Q: How does a binder grip a helical surface where acidic side chains, which prefer water, lie beside nonpolar patches? That is the problem posed by this signal transduction histidine kinase from Eubacteriales, possibly just one domain of it.

The target sequence is: MTFTEKIEDILPEIDIDTGLMYCGDDEELFEEVVGEFIDGEMTASIEENYENENWKNYQIQVHAVKGTSLTIGAKKLHEEAMEIEQSVKKGDVDFAKEHHEAFMSHYKNVLEGLKRCIE

The starting nanobody is: QVQLVESGGGLVQPGGSLRLSCAASGFIFRLRSMTWVRQAPGKGPEWIATISSRTSATYDDSTKGRFTISRDNAKNTLYLQMTSLKPEDTALYYCAKLFHLRIFYPGFRFDYRGPGTQVTVSS

This is the structural model for those sequences.
Amino acid sequence: MTFTEKIEDILPEIDIDTGLMYCGDDEELFEEVVGEFIDGEMTASIEENYENENWKNYQIQVHAVKGTSLTIGAKKLHEEAMEIEQSVKKGDVDFAKEHHEAFMSHYKNVLEGLKRCIE
Amino acid sequence: QVQLVESGGGLVQPGGSLRLSCAASGFIFRLRSMTWVRQAPGKGPEWIATISSRTSATYDDSTKGRFTISRDNAKNTLYLQMTSLKPEDTALYYCAKLFHLRIFYPGFRFDYRGPGTQVTVSS
């Protein structure tokens, strides 16, 4: 099974064409970039900043999820991160609190699915 | 907890050979492109060679034909075989991992390198 075939089977929400486009249609590079997404995950630190109400650092980290998730084709995760980032920029922390748990659960699910694809 | 630890440097005469090693941990080594870089005292860093996750290698012109980059993914280890060494090869040699997503991570250190191993070529 190729890497992209594993994604189609395990984590079909990933828009592979988008991820390949950002990687110059190079599947080896795409797989490397996915590995970087997994290695650079921030679930623990995002949760820590959320619990401490450190909204400046929270926003910075959610911004990173927004950018990296789009690069690998995780468009739903990208959209969720974008909405939370925009709300925090406007000072609407109630929106972030309402959506944080679902966002983090989805982020962890994407990470777990991608880990299975590179096994 | 990314760690890169270089070894195998030393003093060698011109025309000699050395094999450098870089032990890696804390990241998915087999998926990452890896790079050797050197830095002589008072100079900026100089790229030597890069090896892809699928072992395709590229080299700087000054070392092409004399240096060989390789990797052992089972041992999480990167190598640099150096031959026909010259005094101008004297430098601190270190390995680095490439990070394509680094622009999204302000405030983190995204270019990881080891402390390096000294290579001195002198008669």
């Amino acid at each position: 099974m190729t890497f992209t075939e594993k994604i189609e089977d395990i984590l079909p929400e990933i828009d592979i064409d988008t991820g390949l486009m950002y990687c110059g249609d190079d599947e080896e590079l795409f797989e490397e970039v996915v590995g970087e997404f997994i290695d650079g995950e921030m679930t623990a630190s995002i949760e820590e900043n959320y619990e401490n109400e450190n909204w400046k650092n929270y926003q910075i980290q959610v911004h990173a999820v927004k950018g990296t998730s789009l690069t690998i084709g995780a468009k739903k995760l990208h959209e969720e991160a974008m909405e939370i980032e925009q709300s925090v920029k406007k000072g609407d922390v109630d929106f972030a609190k309402e959506h944080h748990e679902a966002f983090m659960s989805h982020y962890k699910n994407v990470l777990e699915g991608l880990k299975r694809c590179i096994e | 907890q990314v760690q890169l630890v270089e070894s195998g440097g030393g003093l060698v005469q011109p025309g000699g050979s050395l094999r450098l090693s870089c032990a890696a941990s804390g990241f998915i080594f087999r998926l990452r492109s890896m790079t050797w870089v050197r830095q002589a005292p008072g100079k900026g860093p100089e790229w030597i060679a890069t090896i892809s996750s699928r072992t395709s290698a590229t080299y700087d012109d000054s070392t092409k034909g004399r240096f060989t980059i390789s990797r052992d993914n089972a041992k999480n280890t990167l190598y640099l075989q150096m031959t026909s060494l010259k005094p101008e090869d004297t430098a601190l040699y270190y390995c680095a991992k490439l990070f394509h997503l680094r622009i999204f991570y302000p405030g983190f250190r995204f270019d990881y390198r080891g402390p390096g191993t000294q290579v001195t070529v002198s008669s």

A: It has to replace the water it strips from polar groups while fitting the nonpolar surface. Every structure and outcome here comes from computation, with no assay behind it. Each mutant is made from and compared with the baseline, the best design so far. Numbering runs sequentially along each chain, not by an antibody scheme.

Q: Is it correct to say that p.His100Val outperforms the starting baseline?

A: No, it is predicted to underperform. In the binder's CDR3 loop, His100 lies against target Leu29, Glu32, Val33 and Glu36, hydrogen bonding to Glu32 and, through its backbone, Glu36. Valine is shorter and nonpolar, which may explain the loss, but the mutant cannot be placed reliably.

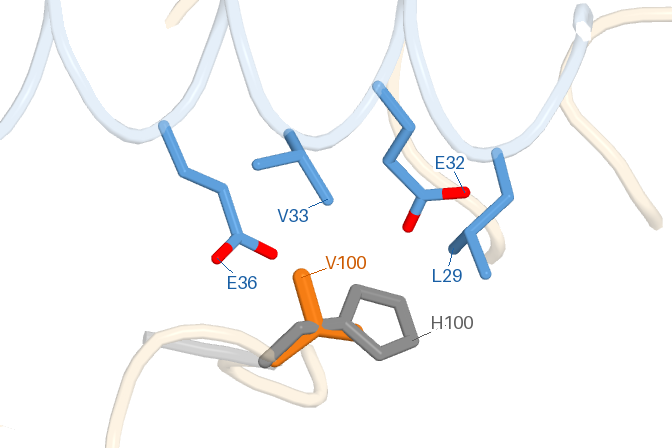
The p.His100Val change beside target Leu29, Glu32, Val33 and Glu36, with the old side chain gray, the new orange and the target blue. Dashes in these pictures mark polar contacts in a single prediction; only those that persist from model to model count as bonds in the text.

Q: Does p.Ser52Phe/p.Leu101Ile leave affinity intact?

A: No, predicted affinity drops. Binder Ser52, in CDR2, hydrogen bonds to target Glu28, while binder Leu101 nestles among target Val33, Glu36, Phe37, Thr68 and Thr71. Phenylalanine lacks the hydroxyl and isoleucine branches differently, but the pose is uncertain and either could be responsible.

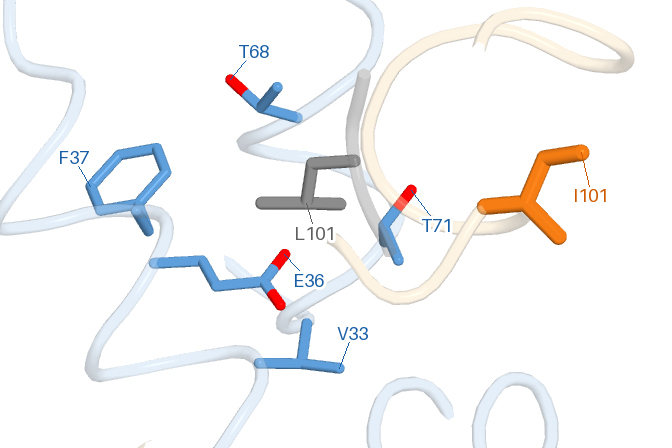
The p.Leu101Ile change, overlaid on the earlier pose, near target Val33, Phe37 and Thr71.

Q: Is p.Leu98Val/p.His100Val worth synthesizing for tighter binding?

A: No, it is expected to bind worse. Binder Leu98, in CDR3, only grazes target Glu32 and Glu36, and the mutant has no dependable pose. Replacing His100 is already unfavorable alone, so this says little about Val98.

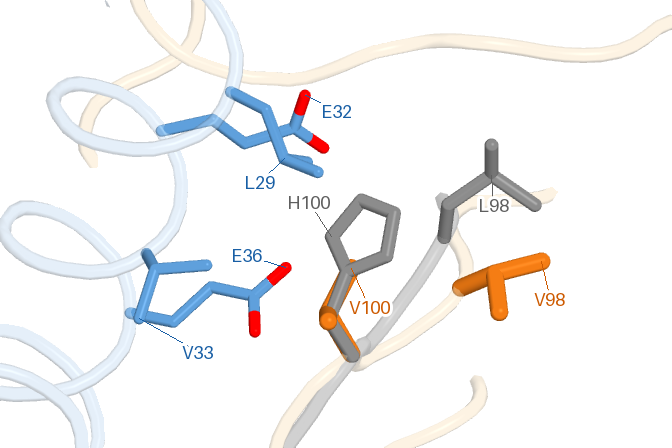
The p.Leu98Val/p.His100Val changes near target Leu29, Glu32, Val33 and Glu36.

Q: Does p.Leu31Val outperform the baseline?

A: No, predicted performance is on par, so Leu31 stays. In CDR1, valine keeps leucine's contacts with target Glu31 and Ile118 and adds Glu32. Among other shifts, binder Arg30 gains a salt bridge to target Glu31, while binder His100 loses packing against target Glu36.

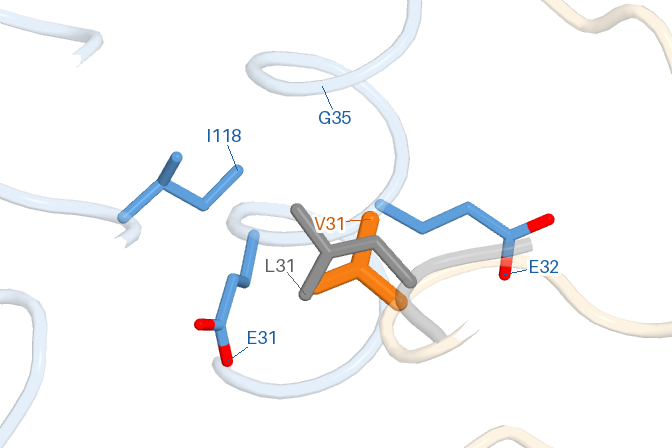
The p.Leu31Val change near target Glu31, Glu32, Gly35 and Ile118.

Q: Does p.Phe99Ser/p.Phe108Leu leave affinity where it is?

A: No, predicted affinity rises greatly, and this becomes the baseline. In CDR3, Phe99 rests against target Glu36, whereas Ser99 hydrogen bonds to it; a hydroxyl plausibly suits a carboxylate better than a nonpolar ring does. Leu108 reaches target Ile60, where Phe108 has no lasting contact. Binder Ile28 and Pro106 also pick up target Ile38 and His63, respectively. The two changes share the credit.

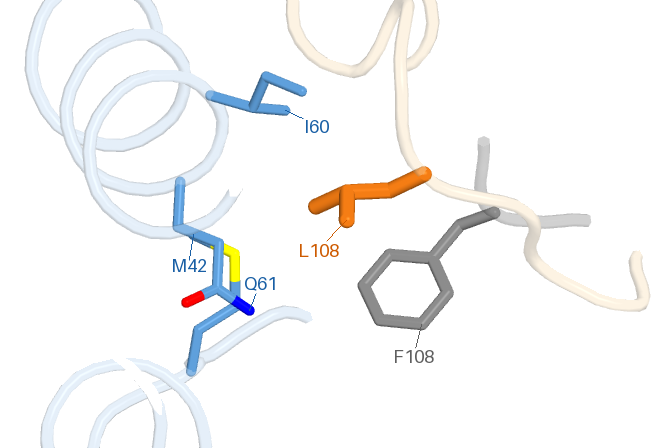
The p.Phe108Leu change near target Met42, Ile60 and Gln61.

Q: Would p.Arg54Asn/p.Ser99Asn be worth making for a tighter grip?

A: No, it is predicted to bind far worse. In CDR2, Asn54 still hydrogen bonds to target Glu28 but, being neutral, forfeits arginine's salt bridges to Glu28 and Glu31. Binder Asn99 loses serine's hydrogen bond to target Glu36, so being polar does not guarantee that bond.

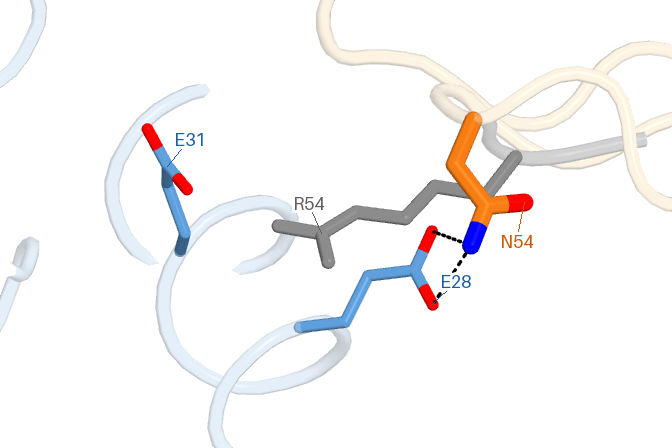
The p.Arg54Asn change near target Glu28 and Glu31.

Q: Is it fair to say that p.Ser99Tyr/p.His100Lys beats the baseline?

A: No, it falls far short in the predictions. Binder Lys100 gains a salt bridge to target Glu32 but loses histidine's contact with Val33. Binder Tyr99 leans on target Glu36 without serine's hydrogen bond. Added charge apparently cannot make up for the altered fit.

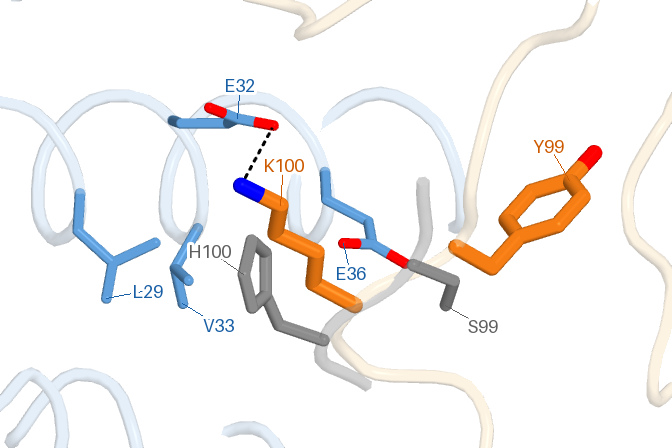
The p.Ser99Tyr/p.His100Lys changes near target Leu29, Glu32, Val33 and Glu36.

Q: Is affinity unchanged by p.Leu98Val alone?

A: No, predicted affinity increases, and Val98 joins the baseline. Either side chain merely brushes target Glu36. Elsewhere, binder Ser53 gains packing and hydrogen bonds with target Glu32, while binder Ser33 loses its backbone bond there. The benefit may be indirect, through how the loops settle.

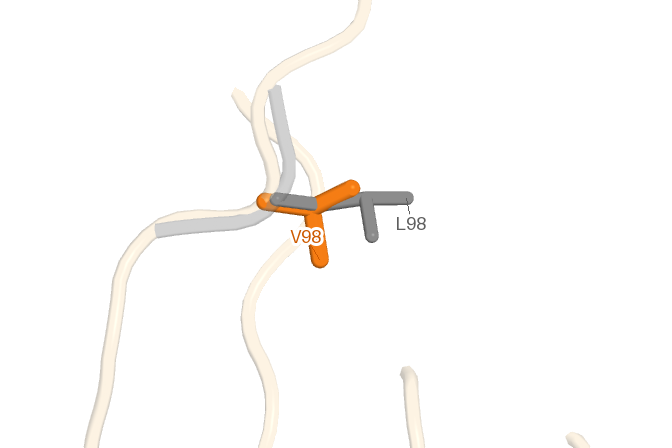
The p.Leu98Val change, with no target residue near enough to draw.

Q: Is p.Leu101Ile/p.Tyr105Leu worth synthesizing to tighten binding?

A: No, computed binding is far worse. Binder Ile101 keeps most of leucine's contacts but misses target Thr71. Binder Tyr105 covers target Met42, Ala64 and Thr68, whereas Leu105 meets Ile60 instead. Binder Phe104 also leaves target Gly67 and Thr68. This patch seems to need shape as well as nonpolar character.

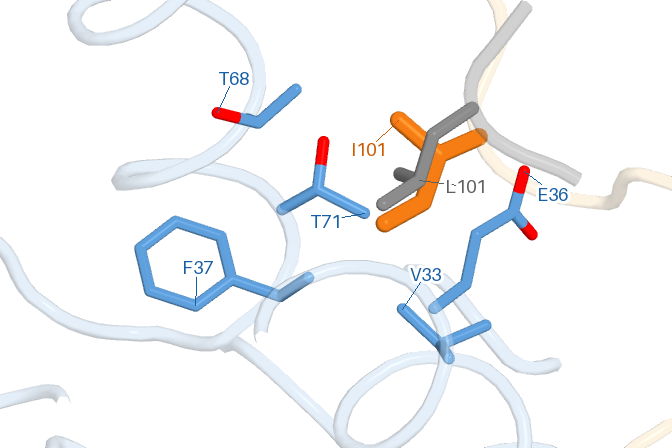
The p.Leu101Ile change near target Val33, Phe37, Thr68 and Thr71.

Q: Does p.Arg32Gly/p.Leu101Thr outperform the baseline?

A: No, it is predicted to underperform. Glycine removes the salt bridge from CDR1's Arg32 to target Asp39, along with its packing against Glu36. Binder Thr101 adds a hydrogen bond to target Glu36 but no longer reaches Phe37, Thr68 or Thr71. Binder Lys97 gains a salt bridge to target Glu36 as binder Ser99 loses its bond there.

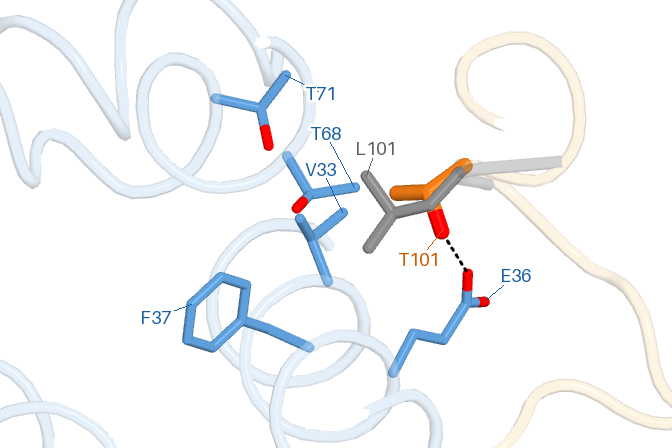
The p.Leu101Thr change near target Val33, Glu36 and Phe37.

Q: Does affinity hold with p.Ser99Ile/p.Leu101Asn?

A: No, predicted affinity drops sharply. Binder Ile99 cannot make serine's hydrogen bond to target Glu36. Binder Asn101 bonds to target Thr71 but gives up leucine's packing, and binder Tyr105 loses target Met42 and Ala64. Each new side chain seems mismatched in polarity to its surroundings.

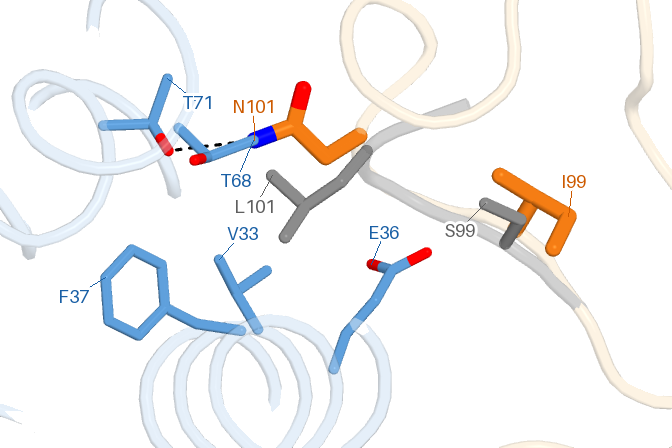
The p.Ser99Ile/p.Leu101Asn changes near target Val33, Glu36, Phe37 and Thr71.

Q: Is p.Ser52Thr/p.Tyr105Phe worth making for higher affinity?

A: Probably not; predicted binding looks unchanged, and the baseline stays. Binder Thr52 preserves the hydrogen bond to target Glu28, and binder Phe105 covers target Met42, Ala64 and Thr68 as tyrosine does. The ring appears to matter more than its hydroxyl.

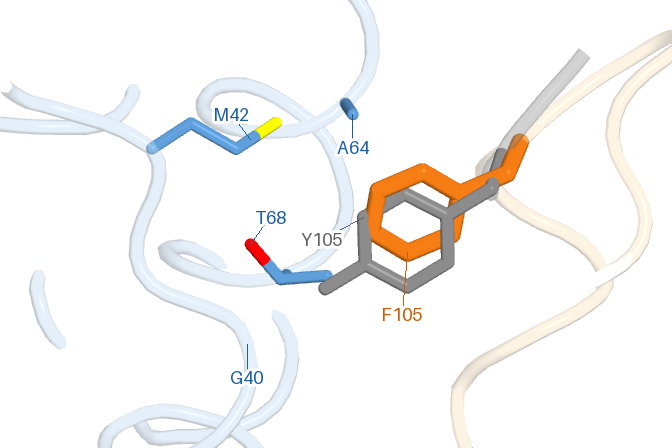
The p.Tyr105Phe change near target Gly40, Met42, Ala64 and Thr68.

Q: Is it correct that p.Arg32Asn/p.Phe104Glu improves on the baseline?

A: No, it is predicted to underperform by a wide margin. Binder Asn32 loses arginine's salt bridge to target Asp39, and binder Glu104 abandons the ring's contacts with target Gly67 and Thr68. Extra negative charge may also be unwelcome near this acidic surface.

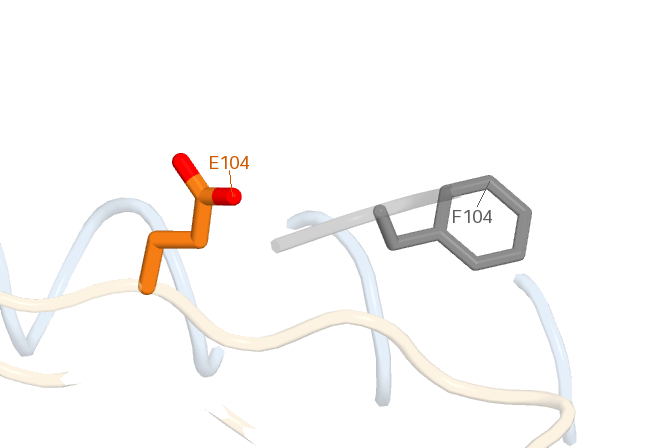
The p.Phe104Glu change, with the old binder overlaid on the new pose and no target residue near enough to draw.

Q: Does p.Pro106Ala leave affinity intact?

A: Yes, predicted affinity is intact, though the change is not carried forward. Alanine loses proline's contact with target His63, and binder Tyr105 slips off target Met42. Both contacts seem dispensable here.

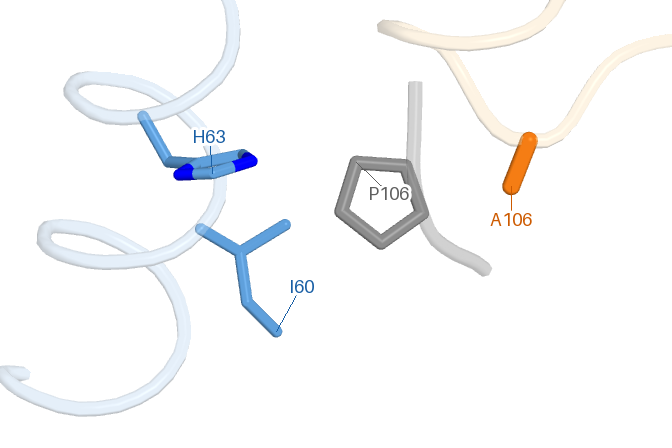
The p.Pro106Ala change near target Ile60 and His63.

Q: For tighter binding, is p.Ser99Gly/p.Pro106Ala worth synthesizing?

A: No, it is expected to bind far worse. Binder Gly99 loses the hydrogen bond to target Glu36, Ala106 again misses target His63, and binder His100 lets go of target Glu32. Since Ala106 alone is tolerated, glycine is the likely cause, perhaps through both the missing hydroxyl and a floppier loop.

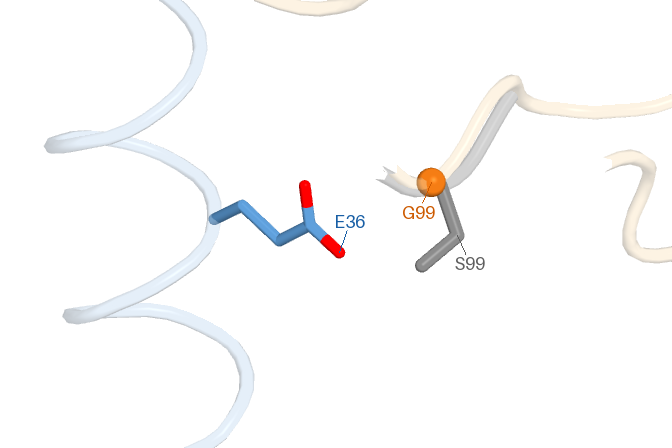
The p.Ser99Gly change near target Glu36.

Q: Does p.Thr55Gly/p.His100Val beat the baseline?

A: No, modelled binding is much weaker. In CDR2, Thr55 only skims target Glu28, and glycine makes no stable contact. Binder Val100 keeps target Val33 and the backbone bond to Glu36 but loses Leu29 and Glu32. Binder Ser53 also releases target Glu32, although binder Ser33 regains its backbone bond there.

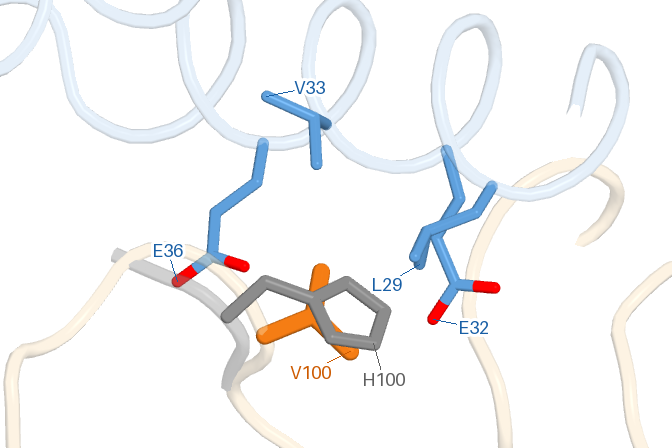
The p.His100Val change near target Leu29, Glu32, Val33 and Glu36.

Q: Is affinity preserved with p.Arg54Gly/p.His100Val?

A: No, predicted affinity falls steeply. Binder Gly54 keeps the backbone bond to target Glu28 but loses arginine's packing there and its salt bridge to Glu31. Binder Val100 retains histidine's packing partners this time, yet lacks its hydrogen bond to target Glu32, which binder Ser53 again leaves. Lost polar contacts are a plausible explanation.

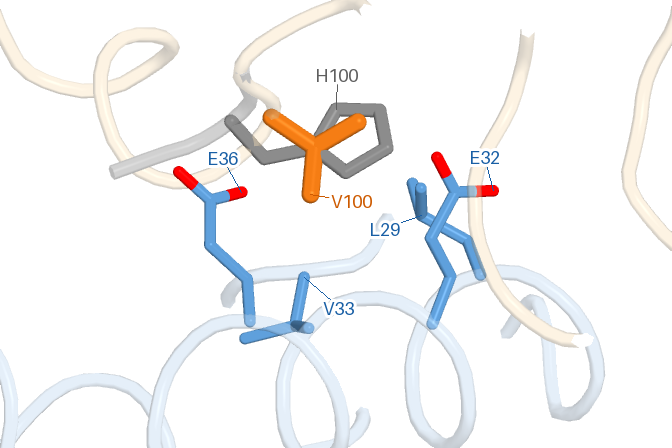
The p.His100Val change beside target Leu29, Glu32, Val33 and Glu36.

Q: Is p.Ser33Arg/p.Ser52Lys worth synthesizing for tighter binding?

A: Yes, likely so: predicted binding improves, and this becomes the baseline. In CDR1, Arg33 replaces serine's hydrogen bond to target Glu32 with a salt bridge and packing. Binder Lys52 lies against target Glu28 in place of serine's hydrogen bond. Binder His100 loses its hold on target Glu32, and binder Ser53 its bond to target Glu28. Long, positive side chains may outweigh those losses on this acidic helix, though neither change is tested alone.

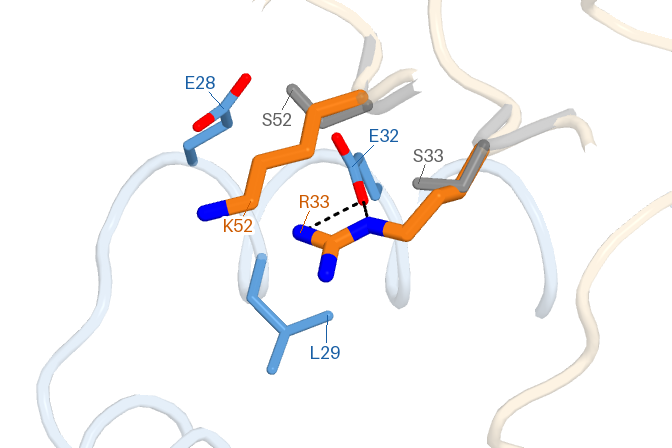
The p.Ser33Arg/p.Ser52Lys changes near target Glu28, Leu29 and Glu32.

Q: Which design comes out best overall?

A: The one carrying p.Ser33Arg/p.Ser52Lys/p.Leu98Val/p.Phe99Ser/p.Phe108Leu. It is predicted to bind far better than the start, with a confidently modelled interface.

Its sequence is: QVQLVESGGGLVQPGGSLRLSCAASGFIFRLRRMTWVRQAPGKGPEWIATIKSRTSATYDDSTKGRFTISRDNAKNTLYLQMTSLKPEDTALYYCAKVSHLRIFYPGLRFDYRGPGTQVTVSS

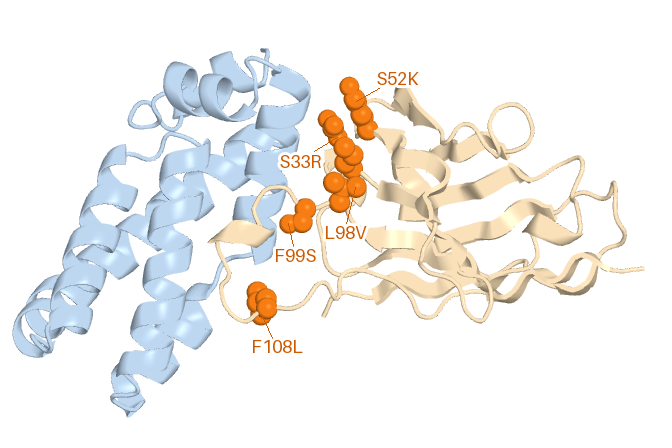
The whole final complex, with the target pale blue, the binder pale orange and side chains that differ from the start as orange spheres.

Q: What does this target want from a binder?

A: Along its acidic helix, the predictions favor positive charge and well-placed hydrogen bonds. Binder Arg32, Arg33 and Arg54 pair with target Asp39, Glu32 and Glu31, respectively, while binder Lys52 meets target Glu28 and binder Ser53 bonds to target Glu32. In CDR3, they favor valine at 98, serine's small hydroxyl at 99 facing target Glu36, and histidine at 100 against target Leu29 and Val33.

On the less polar patch, they favor binder Leu101 among target Val33, Phe37, Thr68 and Thr71, with aromatic rings at binder positions 104 and 105. The binder tolerates Val31, Ala106, or Thr52 together with Phe105, without predicted gain.

The predictions disfavor valine at 100, along with mutants that remove Arg32 or Arg54, replace Ser99, reshape Leu101 or make it polar, or lose the ring at 104 or 105. Most of that evidence comes from paired changes, so the overall pattern is firmer than any single residue's share in it.